How can a small helical protein grip a surface where greasy side chains lie among charged ones, and where a loop offers its backbone for hydrogen bonding? Covering the former must be balanced against the cost of taking water from polar groups. That is the problem posed by this site on a type II toxin-antitoxin system PemK/MazF family toxin from Lactococcus.

Target sequence: MEEFDIIVAKVPFENSEDYKWRPVFILSVNSRAVKFLRITTKFATKSEYMQSKYFEIIDYIEAGLNRQSWIDTFRAYPLDDENFKIHVLGKLTERDFERFITFLSDTDFLLK

Starting minibinder, 63 residues: NNNPPGFGERQWREILRLLRQMVAVHGLVEAADAAGDRREAARLKRRLRRLRARLKAVARRPN

This is the structural model for those sequences.
């Protein structure tokens, strides 16, 4: 597992104690803490503000995803150490990663 | 597979360095907040804003 991988990980379900296995974007990997961003398929029902934090993955099939998806850049989360069963799906294409860097530079990413 | 076509090699390395720094500094912000050290958290947030400004400048530079 490397930085900027798209993987399947166990993620808390919206203000609930429930967890679900979901695609996530790995933001950093260090010896004790992995940070990730959520990937979602739910865009159209979000507020304009939240939509402004969602980066669309254009080449989602090439990235290992089976449907239209967005990286939710609103908040970075730590990956629980108990999520040792990690499956790598892929990576952003080069053109999507270029778009992602531009997107991050134009938003309040990590400045909440 | 080193750099995307839209970025020069040196530019791309700087982008990656800045992104990694932003994530690291954000972790320090979280730690300062958890410790109740509001002055340190504010100082680190200013550093994070400067890193983002530099990322924007580097990403917009012609390659």
């Amino acid at each position: 597992m490397e930085e900027f991988d798209i993987i399947v990980a166990k993620v808390p379900f919206e203000n609930s104690e429930d967890y679900k296995w979901r695609p996530v974007f790995i933001l950093s990997v260090n010896s004790r803490a992995v940070k990730f961003l959520r990937i979602t398929t739910k865009f159209a029902t979000k507020s304009e503000y939240m939509q402004s934090k969602y980066f669309e993955i254009i080449d989602y099939i090439e990235a290992g995803l089976n449907r239209q998806s967005w990286i939710d850049t609103f908040r970075a989360y730590p990956l629980d150490d108990e999520n040792f069963k990690i499956h790598v799906l892929g990576k952003l294409t080069e053109r999507d990663f270029e778009r992602f860097i531009t997107f991050l530079s134009d938003t309040d990413f990590l400045l909440k | 597979n080193n750099n995307p076509p839209g970025f020069g090699e040196r530019q791309w390395r700087e982008i990656l360095r800045l992104l990694r720094q932003m994530v690291a500094v954000h972790g320090l912000v979280e730690a300062a907040d958890a410790a109740g050290d509001r002055r340190e958290a504010a100082r680190l947030k200013r550093r994070l804003r400067r890193l983002r400004a530099r990322l924007k400048a580097v990403a917009r530079r012609p390659n």

All structures here are computed, and every effect on binding is a judgment drawn from a modelled interface, not a measurement. Each variant is made from the best design so far, called the parent, and compared with it. Edits always refer to binder residues.

## Variant 1

Problem: Met22, in the first helix, grazes target Phe109 and Leu110. What does p.Met22Phe do?

Solution: The calculation disfavors it, and the parent stays. No reliable bound arrangement emerges, so contacts cannot explain why. Perhaps a rigid ring fits less easily than flexible methionine.

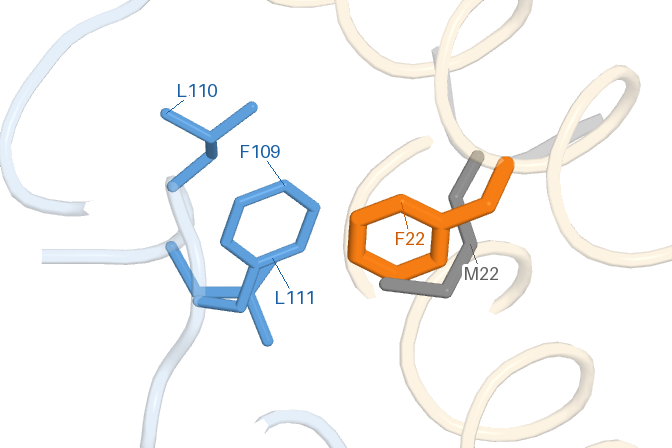
The p.Met22Phe site, with the old side chain gray, the new one orange, and target Phe109, Leu110 and Leu111 blue. In every panel, a dashed line is a polar contact in that particular model; a bond that most other predictions lack is treated as absent in the text.

## Variant 2

Problem: In the second helix, Arg52 hydrogen-bonds to the target's Thr107 backbone and rests against its Leu111, while Ala59 brushes target Ile101. How does p.Arg52Lys + p.Ala59Met fare?

Solution: The pair is strongly disfavored and dropped. The binder cannot be placed with confidence. Lysine may miss the backbone bond, or methionine may crowd the interface, but the effects cannot be separated.

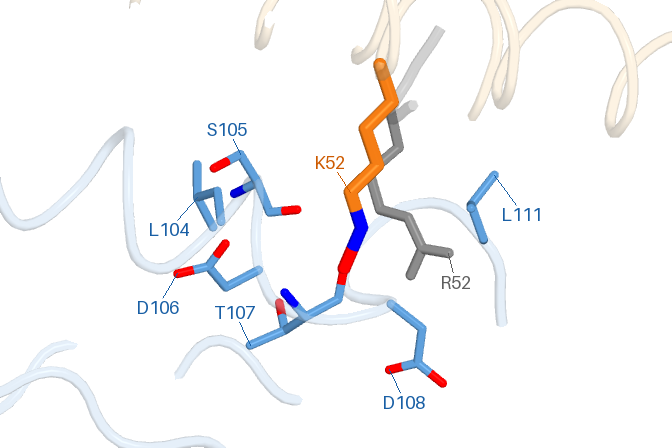
The p.Arg52Lys edit beside target residues Leu104 to Asp108 and Leu111.

## Variant 3

Problem: Lys45, in the second helix, only skims target Leu111. Does reversing its charge with p.Lys45Glu matter?

Solution: The calculation is essentially indifferent, so the parent stays. Glu45 lightly touches target Leu111 and Lys112, and binder Arg52 gains a salt bridge to target Asp108. Position 45 seems too peripheral to count for much.

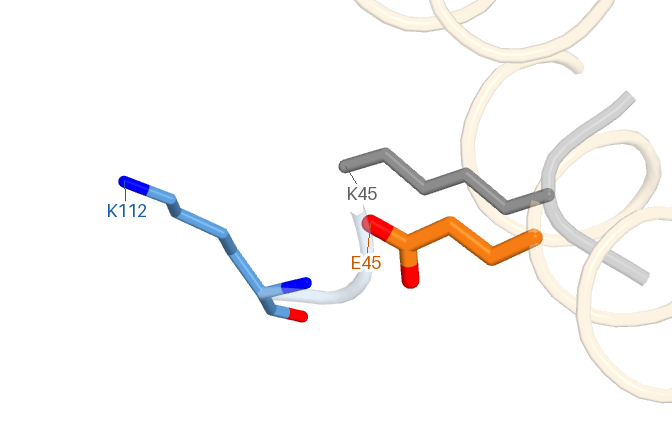
The p.Lys45Glu edit near target Lys112.

## Variant 4

Problem: Arg60, late in the second helix, has no consistent target contact. What follows from p.Arg60His?

Solution: This variant is favored and becomes the parent. His60 makes glancing contact with target Thr102, Ser105 and Asp106. A compact polar ring may suit this polar stretch of helix, though such light contacts explain little.

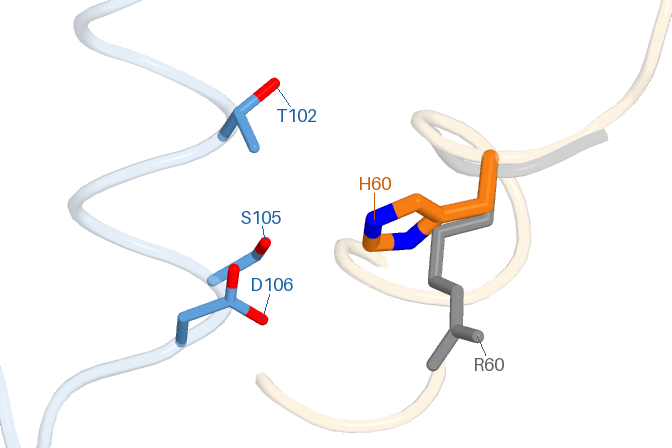
The p.Arg60His edit with target Thr102, Ser105 and Asp106.

## Variant 5

Problem: Leu16, in the first helix, lies against target Phe4 and Phe97. How does p.Leu16Met compare?

Solution: Methionine is disfavored, so leucine remains. Met16 retains target Phe4 but loses Phe97, suggesting that branched leucine fills the space beside these rings better.

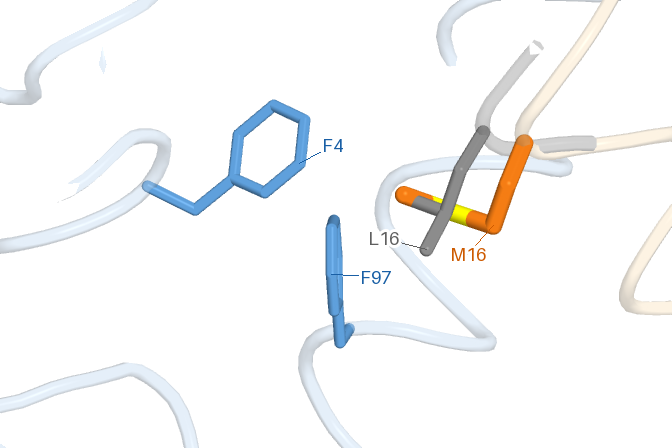
The p.Leu16Met edit beside target Phe4 and Phe97.

## Variant 6

Problem: Val23 in the first helix meets target Leu27, and Leu55 in the second meets target Ser105. What comes of p.Val23Ile + p.Leu55Asp?

Solution: The calculation heavily disfavors the pair, and neither edit is kept. There is no dependable pose to inspect. Burying aspartate's charge is a plausible cause, but isoleucine's extra bulk could contribute.

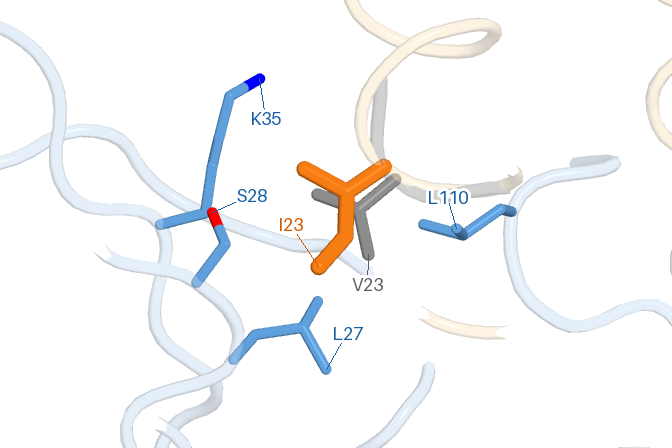
The p.Val23Ile edit, with the variant overlaid on the parent's pose, near target Leu27, Ser28, Lys35 and Leu110.

## Variant 7

Problem: Ile15, in the first helix, nestles against target Ile101. What is the effect of p.Ile15His?

Solution: It is disfavored and set aside. His15 still meets target Ile101, but binder Phe7 and Trp12 both lose that residue, although Phe7 gains target Glu94. The polar ring probably unsettles a hydrophobic cluster.

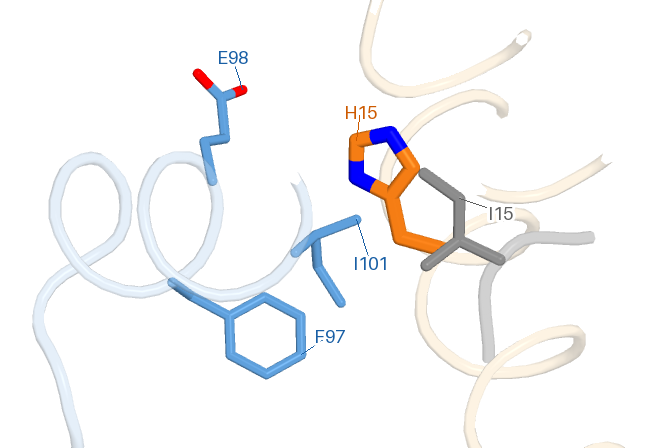
The p.Ile15His edit with target Phe97, Glu98 and Ile101.

## Variant 8

Problem: Pro5, in the binder's opening loop, just reaches target Glu98. How does the calculation treat p.Pro5Trp?

Solution: It disfavors the edit by a wide margin, and proline stays. Trp5 contacts target Phe4, Lys91, Glu94 and Phe97 and hydrogen-bonds to the Leu92 backbone. Among other shifts, binder Trp12 trades target Ile101 for Phe4. The large ring may win its contacts by pulling the binder from a better seat.

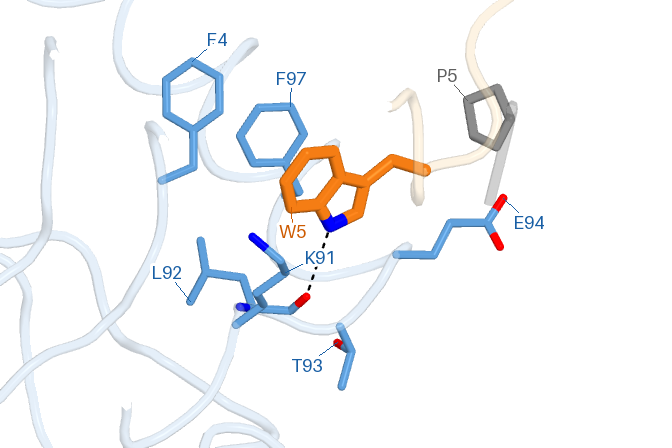
The p.Pro5Trp edit, with the parent overlaid on the new pose, near target Phe4, Lys91, Leu92, Glu94 and Phe97.

## Variant 9

Problem: Glu30, in the first helix, forms a salt bridge with target Lys35. What happens with p.Glu30Trp?

Solution: The variant is strongly disfavored, leaving the parent in place. Trp30 lies against target Phe74, Arg75 and Lys112, and contacts shift as far away as binder Pro4. The added surface apparently cannot repay the lost charge pair and altered seating.

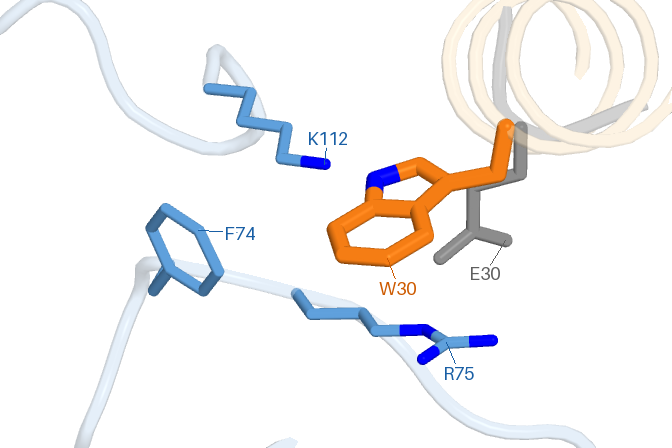
The p.Glu30Trp edit, with the parent overlaid on the new pose, near target Phe74, Arg75 and Lys112.

## Variant 10

Problem: Binder Arg52 now touches target Ser105 and Leu111 and bonds to the Thr107 backbone. What does p.Arg52His bring?

Solution: Strongly favored by the calculation, it becomes the parent. His52 hydrogen-bonds to the backbone of both target Leu104 and Thr107 and keeps Leu111. Binder Arg49 loses target Leu111, and binder Lys56 its salt bridge to Asp106. A short, rigid side chain bonding where the target helix ends probably outweighs those losses.

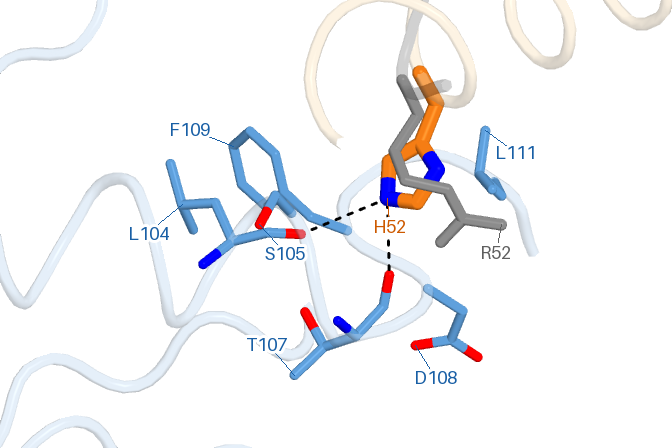
The p.Arg52His edit among target Leu104, Ser105, Thr107, Asp108, Phe109 and Leu111.

## Variant 11

Problem: Phe7, in the opening loop, covers target Glu98 and Ile101. What does adding a hydroxyl through p.Phe7Tyr do?

Solution: The calculation disfavors tyrosine, so phenylalanine stays. Tyr7 keeps target Glu98 but loses Ile101, while binder Trp12 and Leu16 lose target Glu98 and Phe97, respectively. The hydroxyl's need for water or a partner may displace the ring.

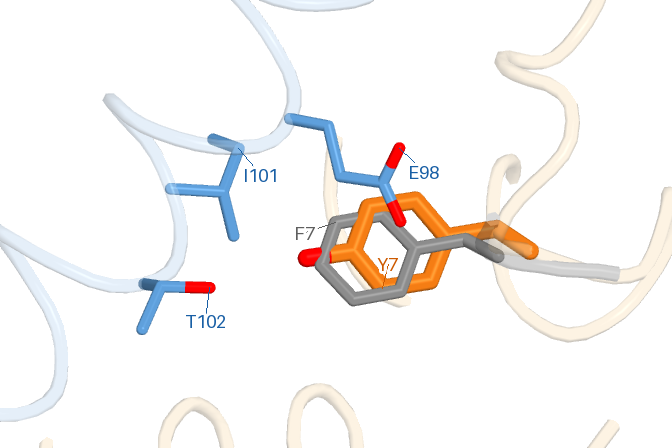
The p.Phe7Tyr edit beside target Glu98, Ile101 and Thr102.

## Variant 12

Problem: Loop residue Asn3 has no lasting target contact, and Ala59 grazes target Ile101 and Ser105. Where does p.Asn3Lys + p.Ala59Val rank?

Solution: It comes out about level, and the parent is retained. Lys3 finds no steady partner, while Val59 settles against target Thr102 and Ser105. Contacts gained by binder Pro4 and Pro5 may offset those lost by Trp12, Leu16 and Leu19 in its first helix.

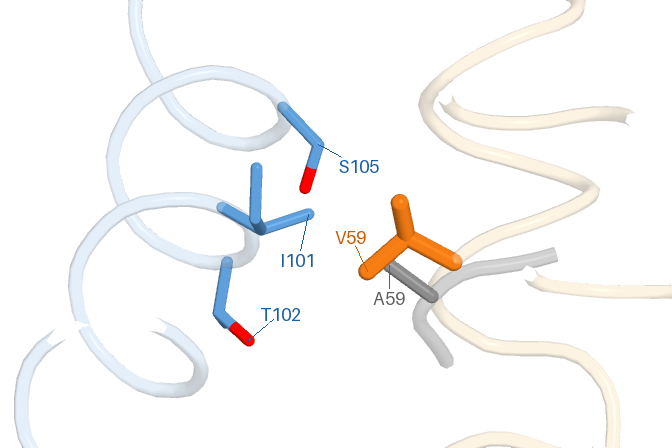
The p.Ala59Val edit of this pair, with target Ile101, Thr102 and Ser105.

## Variant 13

Problem: Starting from the same light contacts with target Ile101 and Ser105, what does p.Ala59Val do alone?

Solution: It is neither favored nor disfavored, and alanine stays. Val59 again meets target Thr102 and Ser105, whose polar side chains may offer little hydrophobic reward. By comparison, p.Asn3Lys also looks roughly neutral.

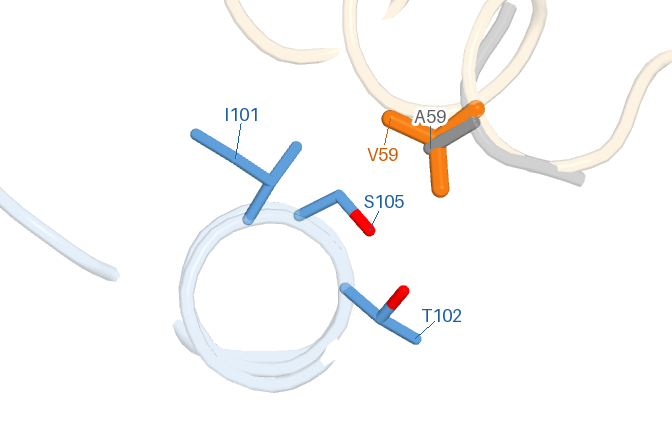
The single p.Ala59Val edit with target Ile101, Thr102 and Ser105.

## Variant 14

Problem: Binder His52 bonds to the target backbone at Leu104 and Thr107 and leans on Leu111. What about p.His52Asp?

Solution: Aspartate is sharply disfavored, and histidine remains. Asp52 keeps target Leu111 but loses both bonds and sits near target Asp108. The likely reasons are charge repulsion and a carboxylate's inability to donate hydrogen bonds to backbone carbonyls.

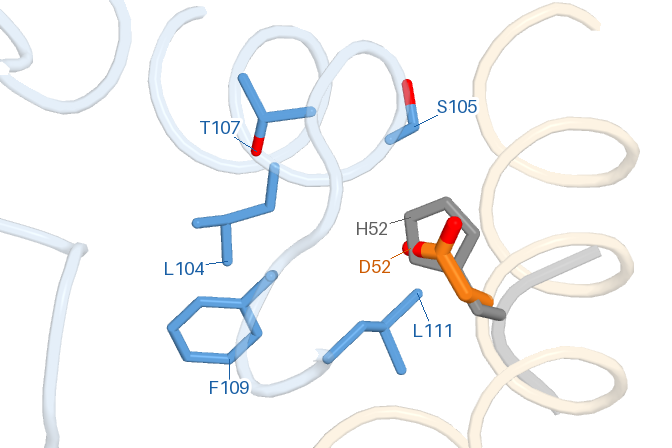
The p.His52Asp edit among target Leu104, Ser105, Thr107, Phe109 and Leu111.

## Variant 15

Problem: Binder Glu30 pairs with target Lys35. How does shortening it with p.Glu30Asp turn out?

Solution: The edit is disfavored and not carried forward. The salt bridge survives, but binder Trp12 and Leu16 lose target Glu98 and Phe97, as binder Pro4 and Gly6 engage Glu98. Reach may therefore matter as well as charge.

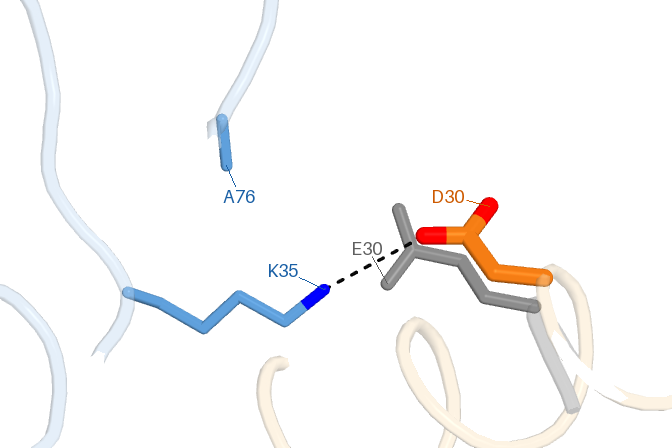
The p.Glu30Asp edit near target Lys35 and Ala76.

## Variant 16

Problem: Arg20, in the first helix, lies along target Glu3 and forms a salt bridge with it. What results from p.Arg20Gly?

Solution: The calculation disfavors it, so the parent stands. Gly20 has no stable target contact. Losing the partner for target Glu3 probably hurts, and glycine may also loosen the helix.

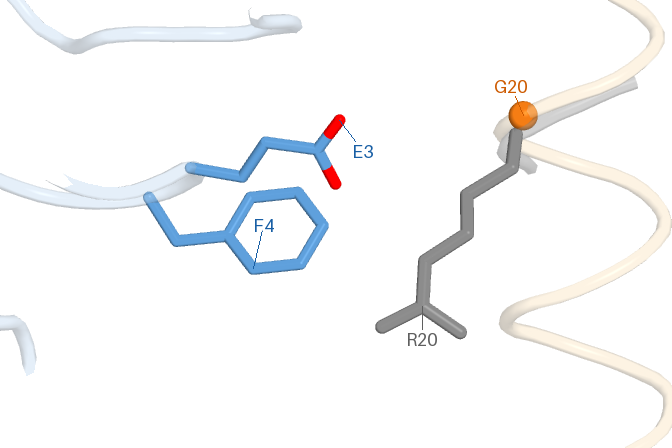
The p.Arg20Gly edit near target Glu3 and Phe4.

## Variant 17

Problem: Binder Asn3 lacks a steady partner, while binder Arg20 pairs with target Glu3. How does p.Asn3Arg + p.Arg20His fare?

Solution: The pair is favored, and both edits are kept. Arg3 has no regular contact, while His20 touches and hydrogen-bonds to target Glu3. Binder Asn1 and Pro4 gain packing as binder Phe7, Trp12 and Leu16 lose some. A hydrogen bond may serve in place of the salt bridge, but neither edit can be credited alone.

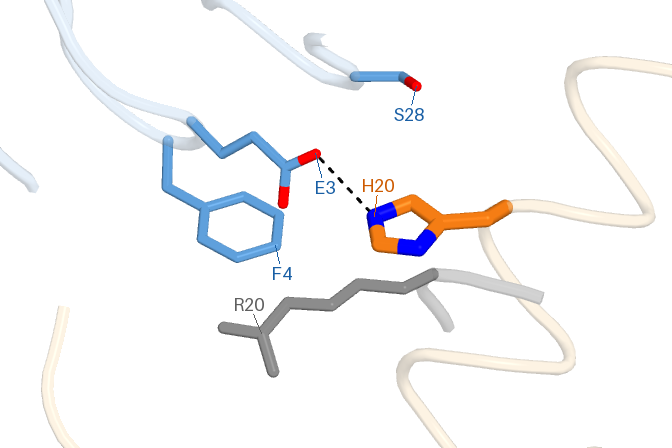
The p.Arg20His edit with target Glu3, Phe4 and Ser28.

## What the target asks of a binder

The best design overall carries p.Asn3Arg + p.Arg20His + p.Arg52His + p.Arg60His. The calculation strongly favors it over the start, and its interface is predicted with confidence.

Final sequence: NNRPPGFGERQWREILRLLHQMVAVHGLVEAADAAGDRREAARLKRRLRRLHARLKAVAHRPN

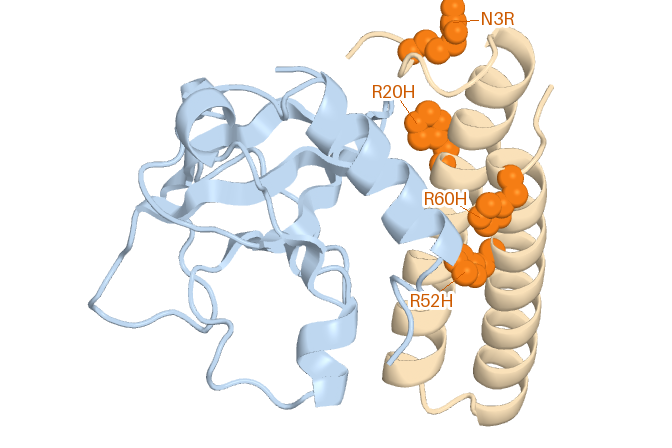
The whole final complex, with the target pale blue, the binder pale orange and side chains that differ from the start as orange spheres.

The predictions favor a hydrophobic face in which binder Phe7, Trp12, Ile15, Leu16 and Leu19 cover target Phe4, Phe97 and Ile101. Binder Met22, Val23, Leu48 and Leu55 extend it over target Leu27, Phe109 and Leu111. Shape appears to matter, since even tyrosine at 7 and methionine at 16 are disfavored.

Around that face, they favor polar side chains of suitable reach. The clearest case is histidine at binder position 52, bonding to the target backbone around Leu104 and Thr107. Binder His26 also bonds to backbone, though no variant tests it. Binder position 30 prefers glutamate, paired with target Lys35 or, in the final model, Arg75. Histidine suits position 60 beside target Asp106, and position 20 appears to need a hydrogen-bond donor for target Glu3.

The predictions argue against aspartate at binder position 52, tryptophan at 5 or 30, histidine at 15, glycine at 20 and phenylalanine at 22. Extra contacts alone do not ensure better predicted binding.